Shaping a minibinder against ribonuclease VapC

Let us begin with a tryptophan. It sat on a loop of our target, ribonuclease VapC from Micrococcales, near a helix bearing both greasy and charged side chains. Every structure and outcome here was predicted rather than measured, and real binding may differ.

Here was the target: MDYPVILLDTNVLIAPPAVWPAGAVLGSSIISLAELQHGIRSSASEEIRRNRVHRLAVWRELMDWILFDEHAAESYGELAARVKRLRPQHARSKDIMIAAQAHSLGIPLMTRNARDFEWVEDVVEILEAGD

And here was the starting binder, 94 residues long: MKKYSKEEEEVKKKIEKYDKEIEKIRKESKDNEELLEKVKKYLEKEGVEFKVKKNEEVIILILFLPEGEWKIVYVLDKEDDTKVYYILSNIKIK

Predicted structure:
């Protein structure tokens, strides 16, 4: 019934849906913070950079960043081994780390592209963000 | 094309009104302190529930429409055109 915390993939932070599961509490990976910081510094123009800075500043005020701790590292080992066996086309290292965080915490992971996480959907609940 | 719910369309119409008035206030204000104070007075007069969050980088204004179902997020900055950064429903913010 409750979604006490939903872990957000980076693409959800960039393009959030307007409608969310009722009563959702949002959290994001520290890995996503790193990706967003890279995007700011790689911006093609000052206008784009300023917009990205403002958008990130809002997220920093609305939710907390989930650290990659020892339990996430244990889950990473398991999930990375699974990726090596399955050799999926879409498993980036950052995706494995984020999925490991969700797996270690037993919380759902929301993404705009559930295909990126098909390899893990039996052990991590994947929520696809709406438009 | 995604179809919007009737509630979302009504929220967007209210946003158009608030965008216009907040932008007018921004142009009339000399700095961020005046901008924030005048926007707060406008929203209070309109009966709009809102919350302000500040850090060293930004002044964030969150409107709760109607009564918290929809959260409309602005960044107030005298030097930057008024625009909505996020439209969010159903979530709890910290």
């Amino acid at each position: 019934m409750d979604y006490p915390v939903i872990l957000l993939d980076t693409n959800v932070l960039i393009a959030p849906p307007a409608v969310w599961p009722a009563g959702a509490v949002l959290g994001s990976s520290i890995i996503s913070l790193a990706e967003l910081q890279h995007g700011i510094r790689s911006s093609a123009s000052e206008e784009i950079r300023r917009n990205r800075v403002h958008r990130l500043a809002v997220w920093r005020e609305l939710m907390d960043w989930i650290l990659f701790d020892e339990h996430a590292a244990e889950s990473y080992g398991e999930l990375a081994a699974r990726v090596k066996r399955l050799r999926p086309q879409h498993a980036r290292s950052k995706d494995i780390m984020i999925a490991a965080q969700a797996h270690s915490l037993g919380i759902p992971l929301m993404t705009r592209n559930a295909r990126d996480f098909e390899w893990v959907e039996d052990v991590v609940e994947i929520l696809e963000a709406g438009d | 094309m995604k179809k919007y719910s009737k509630e979302e369309e009504e929220v967007k119409k209210k946003i158009e009104k608030y965008d216009k008035e907040i932008e007018k206030i921004r142009k009339e204000s000399k700095d961020n302190e005046e901008l924030l104070e005048k926007v707060k007075k406008y929203l209070e007069k309109e009966g709009v529930e809102f919350k302000v969050k500040k850090n060293e980088e930004v002044i964030i204004l969150i409107l709760f429409l109607p009564e918290g179902e929809w959260k409309i997020v602005y960044v107030l900055d005298k030097e930057d055109d008024t625009k909505v950064y996020y439209i969010l429903s159903n979530i709890k913010i910290k």

Each step mutated the binder's parent sequence, meaning the best design so far. The residues I name as contact partners always belong to the target.

Step one put phenylalanine in place of Glu8, aspartate in place of Glu57, leucine in place of Ile87 and phenylalanine in place of Leu88. On the binder's fourth strand, Leu88 had rested against Trp20; the others only grazed the target. For predicted binding, the combination was beneficial, and it became the parent sequence. Phe88 reached Pro16, Trp20, Trp59 and Leu62, so its larger ring plausibly filled this hydrophobic patch better, though no mutation was tested alone.

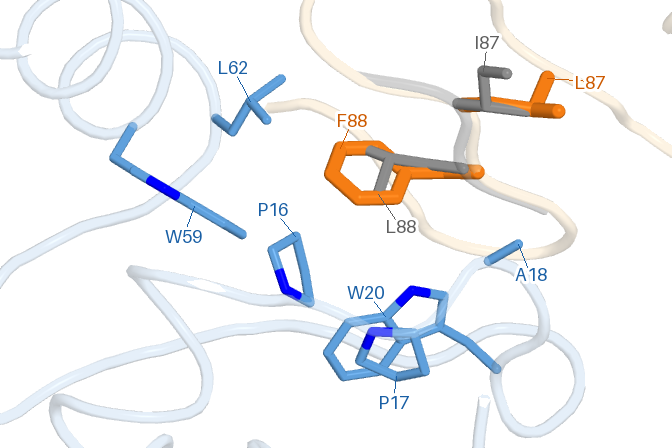
Phenylalanine in place of Leu88 and leucine in place of Ile87 near target Pro16, Trp20 and Trp59, with old side chains gray, new ones orange and target residues blue. Each close-up shows one of several predicted models, with close polar atoms joined by dashes; the text follows the consensus of the predictions, so the two can differ.

Step two put serine in place of Ile60, aspartate in place of Lys83, proline in place of Tyr86 and arginine in place of Lys92. Ile60 and Tyr86 had leaned on the target helix, Lys83 lay near Arg55, and Lys92 bonded to Ala24 through the backbone. The change seemed to hurt predicted binding badly. No reliable complex emerged; proline may have disrupted the fourth strand while removing an aromatic ring.

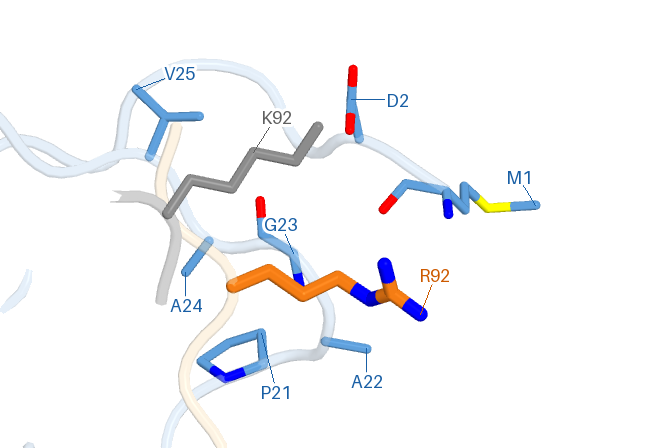
Arginine in place of Lys92, overlaid on the earlier pose, near target Gly23, Ala24 and Val25.

Step three put leucine in place of Glu79, isoleucine in place of Leu87, proline in place of Lys92 and tyrosine in place of Lys94. The first two had skimmed the target, while the tail lysines held Ala24 and Asp64. Against the parent sequence, modelled affinity fell sharply. The binder's placement became uncertain, perhaps because proline lacks a backbone hydrogen-bond donor and tyrosine cannot form a salt bridge.

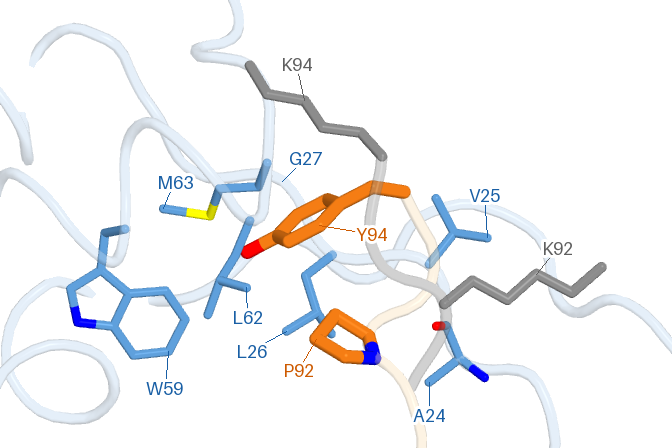
Tyrosine in place of Lys94 and proline in place of Lys92, overlaid on the earlier pose, near target Ala24, Val25 and Met63.

Step four put glycine in place of Asp81, a loop residue without a steady partner, and phenylalanine in place of Ile91, which had touched Trp20 and Leu26 from the tail. For computed binding, the pair was strongly detrimental. Phe91 lay against Ala24 and Leu26, without the Trp20 contact, and binder Asp77 stopped packing against His54. Glycine may have loosened its loop, but the two effects could not be separated.

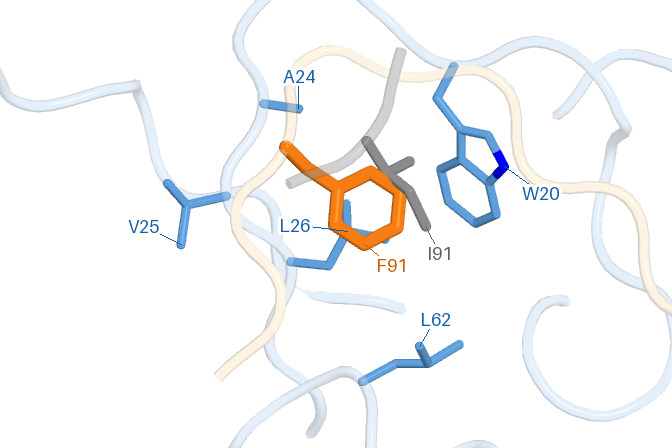
Phenylalanine in place of Ile91 near target Trp20, Ala24 and Leu26.

Step five paired phenylalanine in place of Ile91 with lysine in place of Ser89, a fourth-strand residue hydrogen-bonded to Ala18. This change seemed to help predicted binding, and both mutations were carried forward. Lys89 made backbone hydrogen bonds with Ala18 and Trp20 and lay against Val19, while Phe91 nestled among Trp20, Leu26, Trp59, Leu62 and Met63. The ring's value apparently depended on its companion mutation and on where it settled.

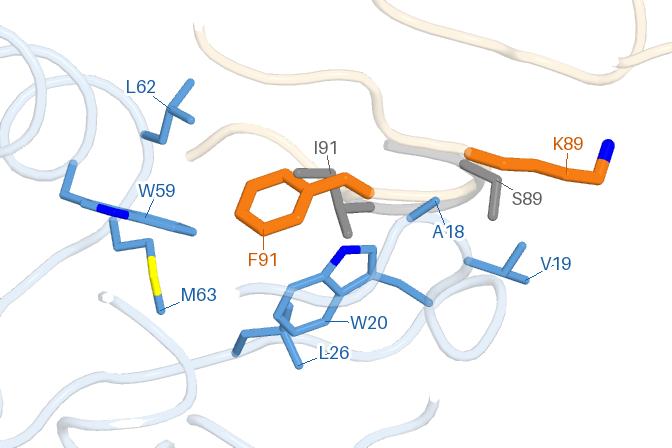
Phenylalanine in place of Ile91 and lysine in place of Ser89 near target Val19, Trp20, Leu26 and Trp59.

Step six put isoleucine in place of binder Val58, glutamate in place of Asp77, isoleucine in place of Asp80 and tyrosine in place of Phe91. The first two had touched His54, Asp80 paired with Arg50, and Phe91 occupied the hydrophobic patch. Relative to the parent sequence, expected affinity dropped steeply. Glu77 took over the Arg50 salt bridge, but Tyr91 lost Trp59 and Met63, and binder Tyr85 lost His54. A hydroxyl may have suited that greasy patch poorly.

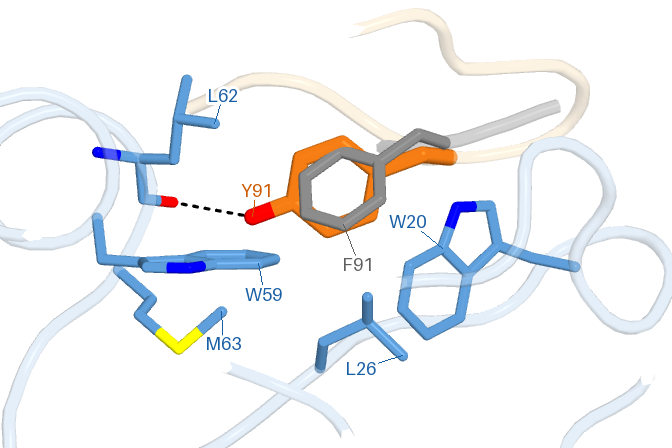
Tyrosine in place of Phe91 near target Trp20, Trp59 and Met63.

Step seven put glutamate in place of Asp80, the partner of Arg50, and tyrosine in place of Phe88, which had met Pro16, Trp20 and Trp59. For modelled binding, this was severely detrimental. There was no trustworthy arrangement to inspect, so either the longer acid or the cost of burying a hydroxyl could have been responsible.

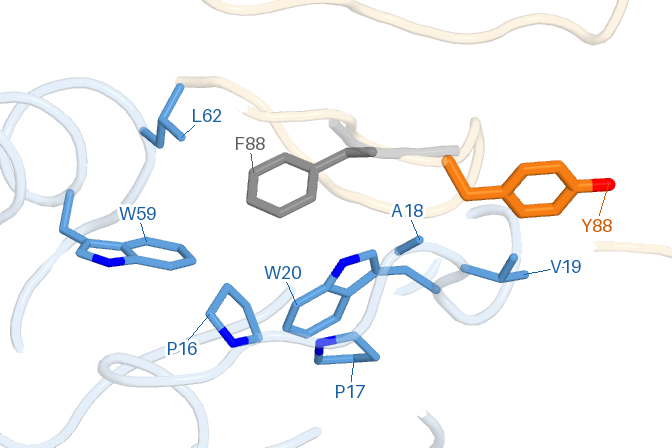
Tyrosine in place of Phe88, overlaid on the earlier pose, near target Pro16, Trp20 and Trp59.

Step eight put leucine in place of Arg26, a helix residue with no lasting target contact, and tyrosine in place of Asn55, which had hydrogen-bonded to Glu61 from the first strand. The change seemed to hurt greatly in the prediction. Tyr55 engaged Ala57 and Arg60 instead, and binder Val58 lost Ala57, suggesting that the ring crowded its neighbour.

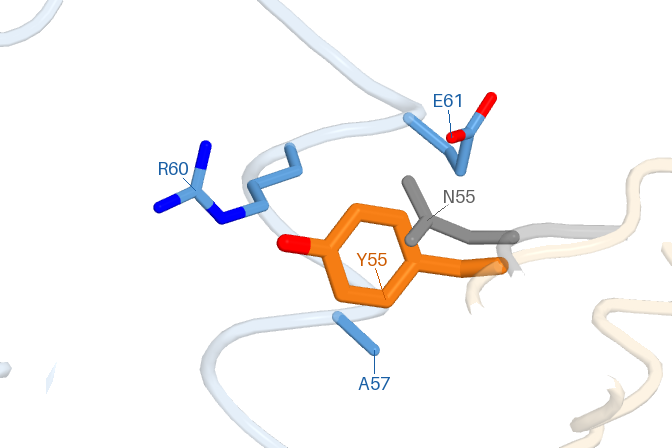
Tyrosine in place of Asn55 near target Ala57, Arg60 and Glu61.

Step nine put tyrosine in place of Met1, leucine in place of Ile60, serine in place of Asp80 and glutamate in place of Phe88. These had touched, respectively, Val19, the helix around target Val58, Arg50 and both tryptophans. Computed affinity sank far below the parent sequence's. The binder shifted, Leu60 kept only Ala57, and Glu88 found no stable partner, as one might expect of a charge facing hydrophobic rings.

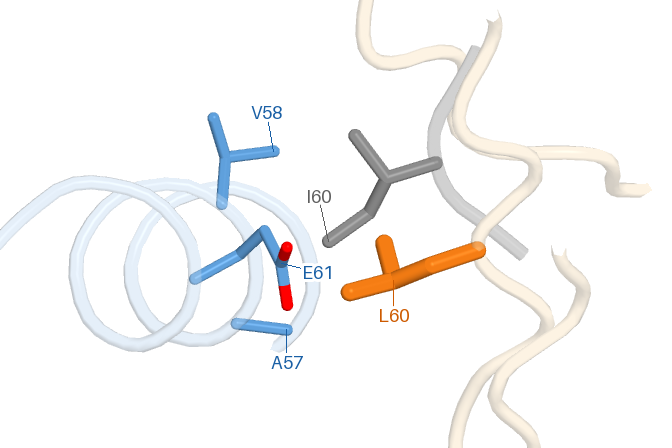
Leucine in place of Ile60 near target Ala57, Val58 and Glu61.

Step ten put isoleucine in place of Tyr4 and arginine in place of Lys89; both originals had rested on Val19. For predicted binding, the pair was highly detrimental. Ile4 let go of Val19, while Arg89 kept the lysine's contacts. That small difference did not readily explain so large a loss.

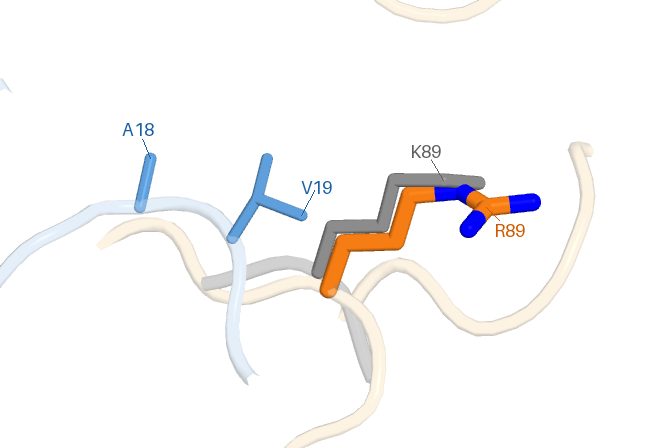
Arginine in place of Lys89 near target Ala18 and Val19.

Step eleven put phenylalanine in place of Lys89 and lysine in place of Phe91, exchanging the side chain on Val19 with the one beside Trp20 and Leu26. The swap seemed to do modelled binding serious harm. No dependable complex formed, probably in part because a charge replaced a ring surrounded by nonpolar partners.

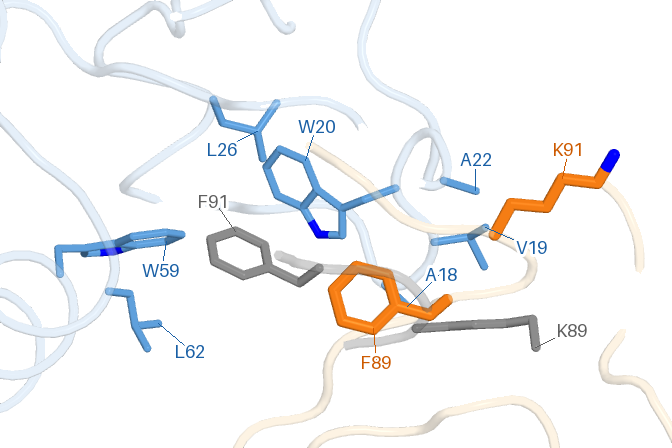
Lysine in place of Phe91 and phenylalanine in place of Lys89, overlaid on the earlier pose, near target Val19, Trp20 and Leu26.

Step twelve put leucine in place of Ile60, glycine in place of Asp77, asparagine in place of Tyr86 and asparagine in place of Lys89. Ile60 and Asp77 had touched the target helix, Lys89 its loop, and Tyr86 spanned target Pro16, Arg55, Val58 and Trp59. With the parent sequence as baseline, predicted affinity fell a long way. The binder moved, and of the four only Leu60 kept a steady contact. Asparagine was likely too small and polar to stand in for tyrosine.

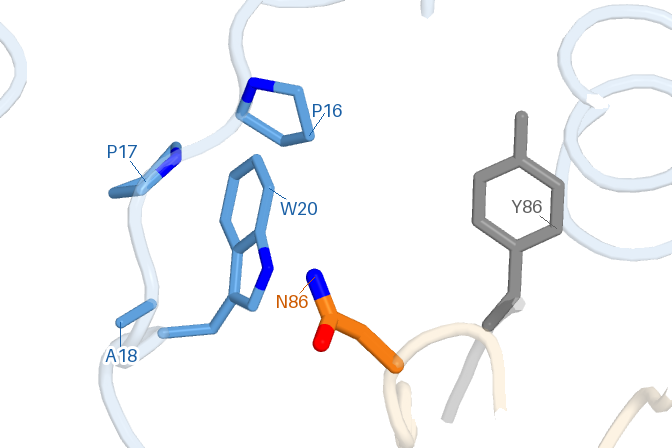
Asparagine in place of Tyr86, with the old binder overlaid on the new pose, near target Pro16, Ala18 and Trp20.

Step thirteen put methionine in place of Lys83, which had sat near the similarly charged Arg55, and aspartate in place of Phe88, the ring against both tryptophans. For expected binding, this was very detrimental. In a shifted pose, Met83 met Asn51 and His54, but Asp88 merely brushed Trp20. Losing the ring presumably outweighed any relief from repulsion.

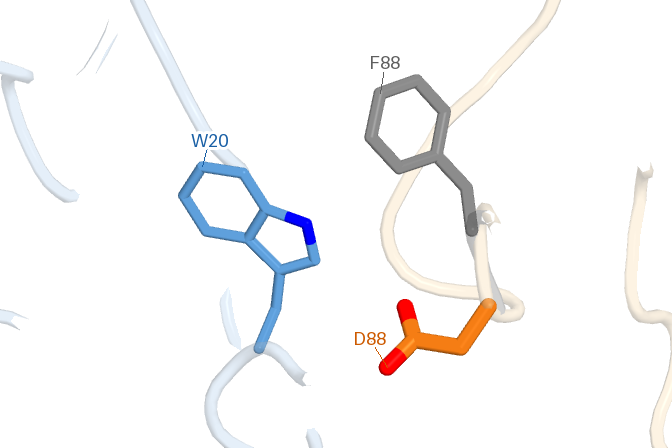
Aspartate in place of Phe88, with the old binder overlaid on the new pose, near target Trp20.

Step fourteen put phenylalanine in place of Tyr86, which had hydrogen-bonded to Trp59, and lysine in place of Phe91 in the hydrophobic patch. The change seemed to hurt computed binding severely. As in step eleven, the binder could not be placed reliably, casting suspicion on Lys91, though the missing hydroxyl may also have mattered.

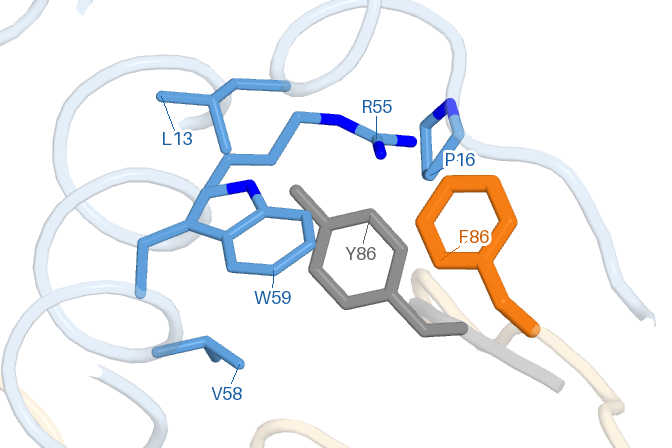
Phenylalanine in place of Tyr86, overlaid on the earlier pose, near target Pro16, Arg55 and Trp59.

Step fifteen put asparagine in place of Lys53, which had leaned on Glu61 from the first strand, and proline in place of Asp80, opposite Arg50. Modelled affinity ended far beneath the parent sequence's. No convincing pose remained, possibly because both mutations removed a charge complementary to the target.

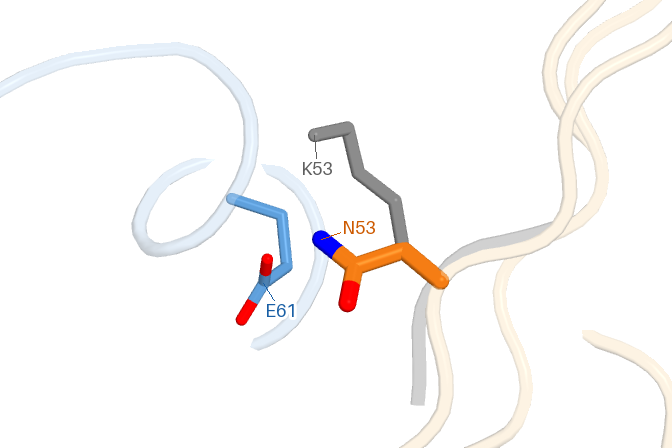
Asparagine in place of Lys53, overlaid on the earlier pose, near target Glu61.

Step sixteen put alanine in place of binder Val58, asparagine in place of Asp80, arginine in place of Tyr85 and glutamate in place of Lys94. The valine and tyrosine had touched His54, while Asp80 and Lys94 formed salt bridges with Arg50 and Asp64. For predicted binding, the set was deeply detrimental. The complex was unresolved; lost salt bridges and new like charges near target Arg55 and Asp64 were plausible causes.

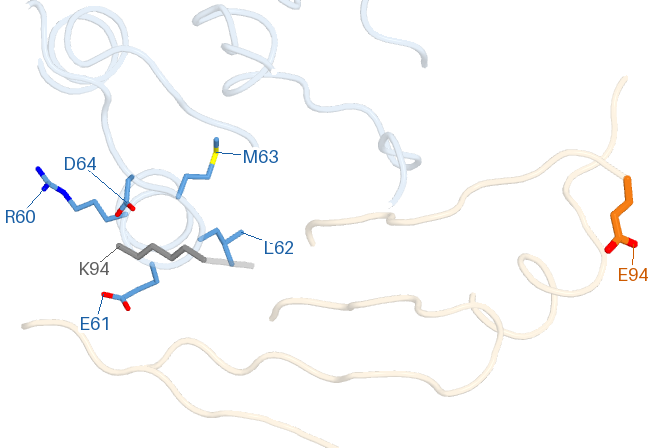
Glutamate in place of Lys94, overlaid on the earlier pose, near target Glu61 and Asp64.

The best design therefore came from step five, carried Phe8, Asp57, Leu87, Phe88, Lys89 and Phe91, and was predicted to bind far better than the start: MKKYSKEFEEVKKKIEKYDKEIEKIRKESKDNEELLEKVKKYLEKEGVEFKVKKNEDVIILILFLPEGEWKIVYVLDKEDDTKVYYLFKNFKIK

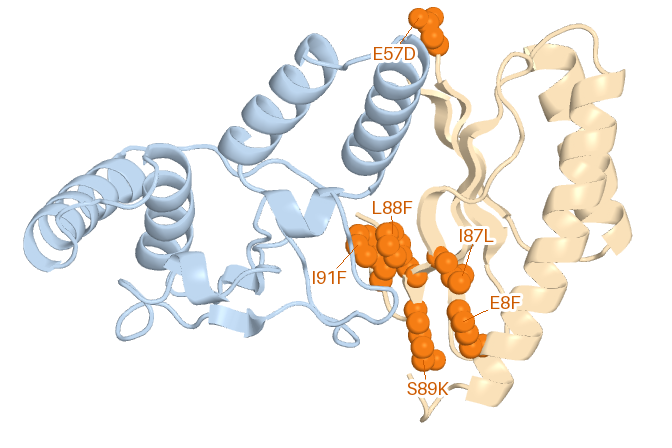
The whole final complex, with the target pale blue, the binder pale orange and side chains that differ from the start as orange spheres.

So what did this target want? The predictions favored phenylalanines at binder positions 88 and 91 against target Trp20 and Trp59, tyrosine at 86 bonded to Trp59, and lysine at 89 with its backbone paired to the target loop. Around that core, the favored design kept Val58, Ile60 and Tyr85 against the target helix, Asp80 facing Arg50, Lys53 and Asn55 beside Glu61, and Lys94 facing Asp64. Because mutations came in groups, single assignments remained inferences, but the predictions argued against charges or hydroxyls at 88 and 91, prolines at interface positions, and giving up the complementary charges at the rim.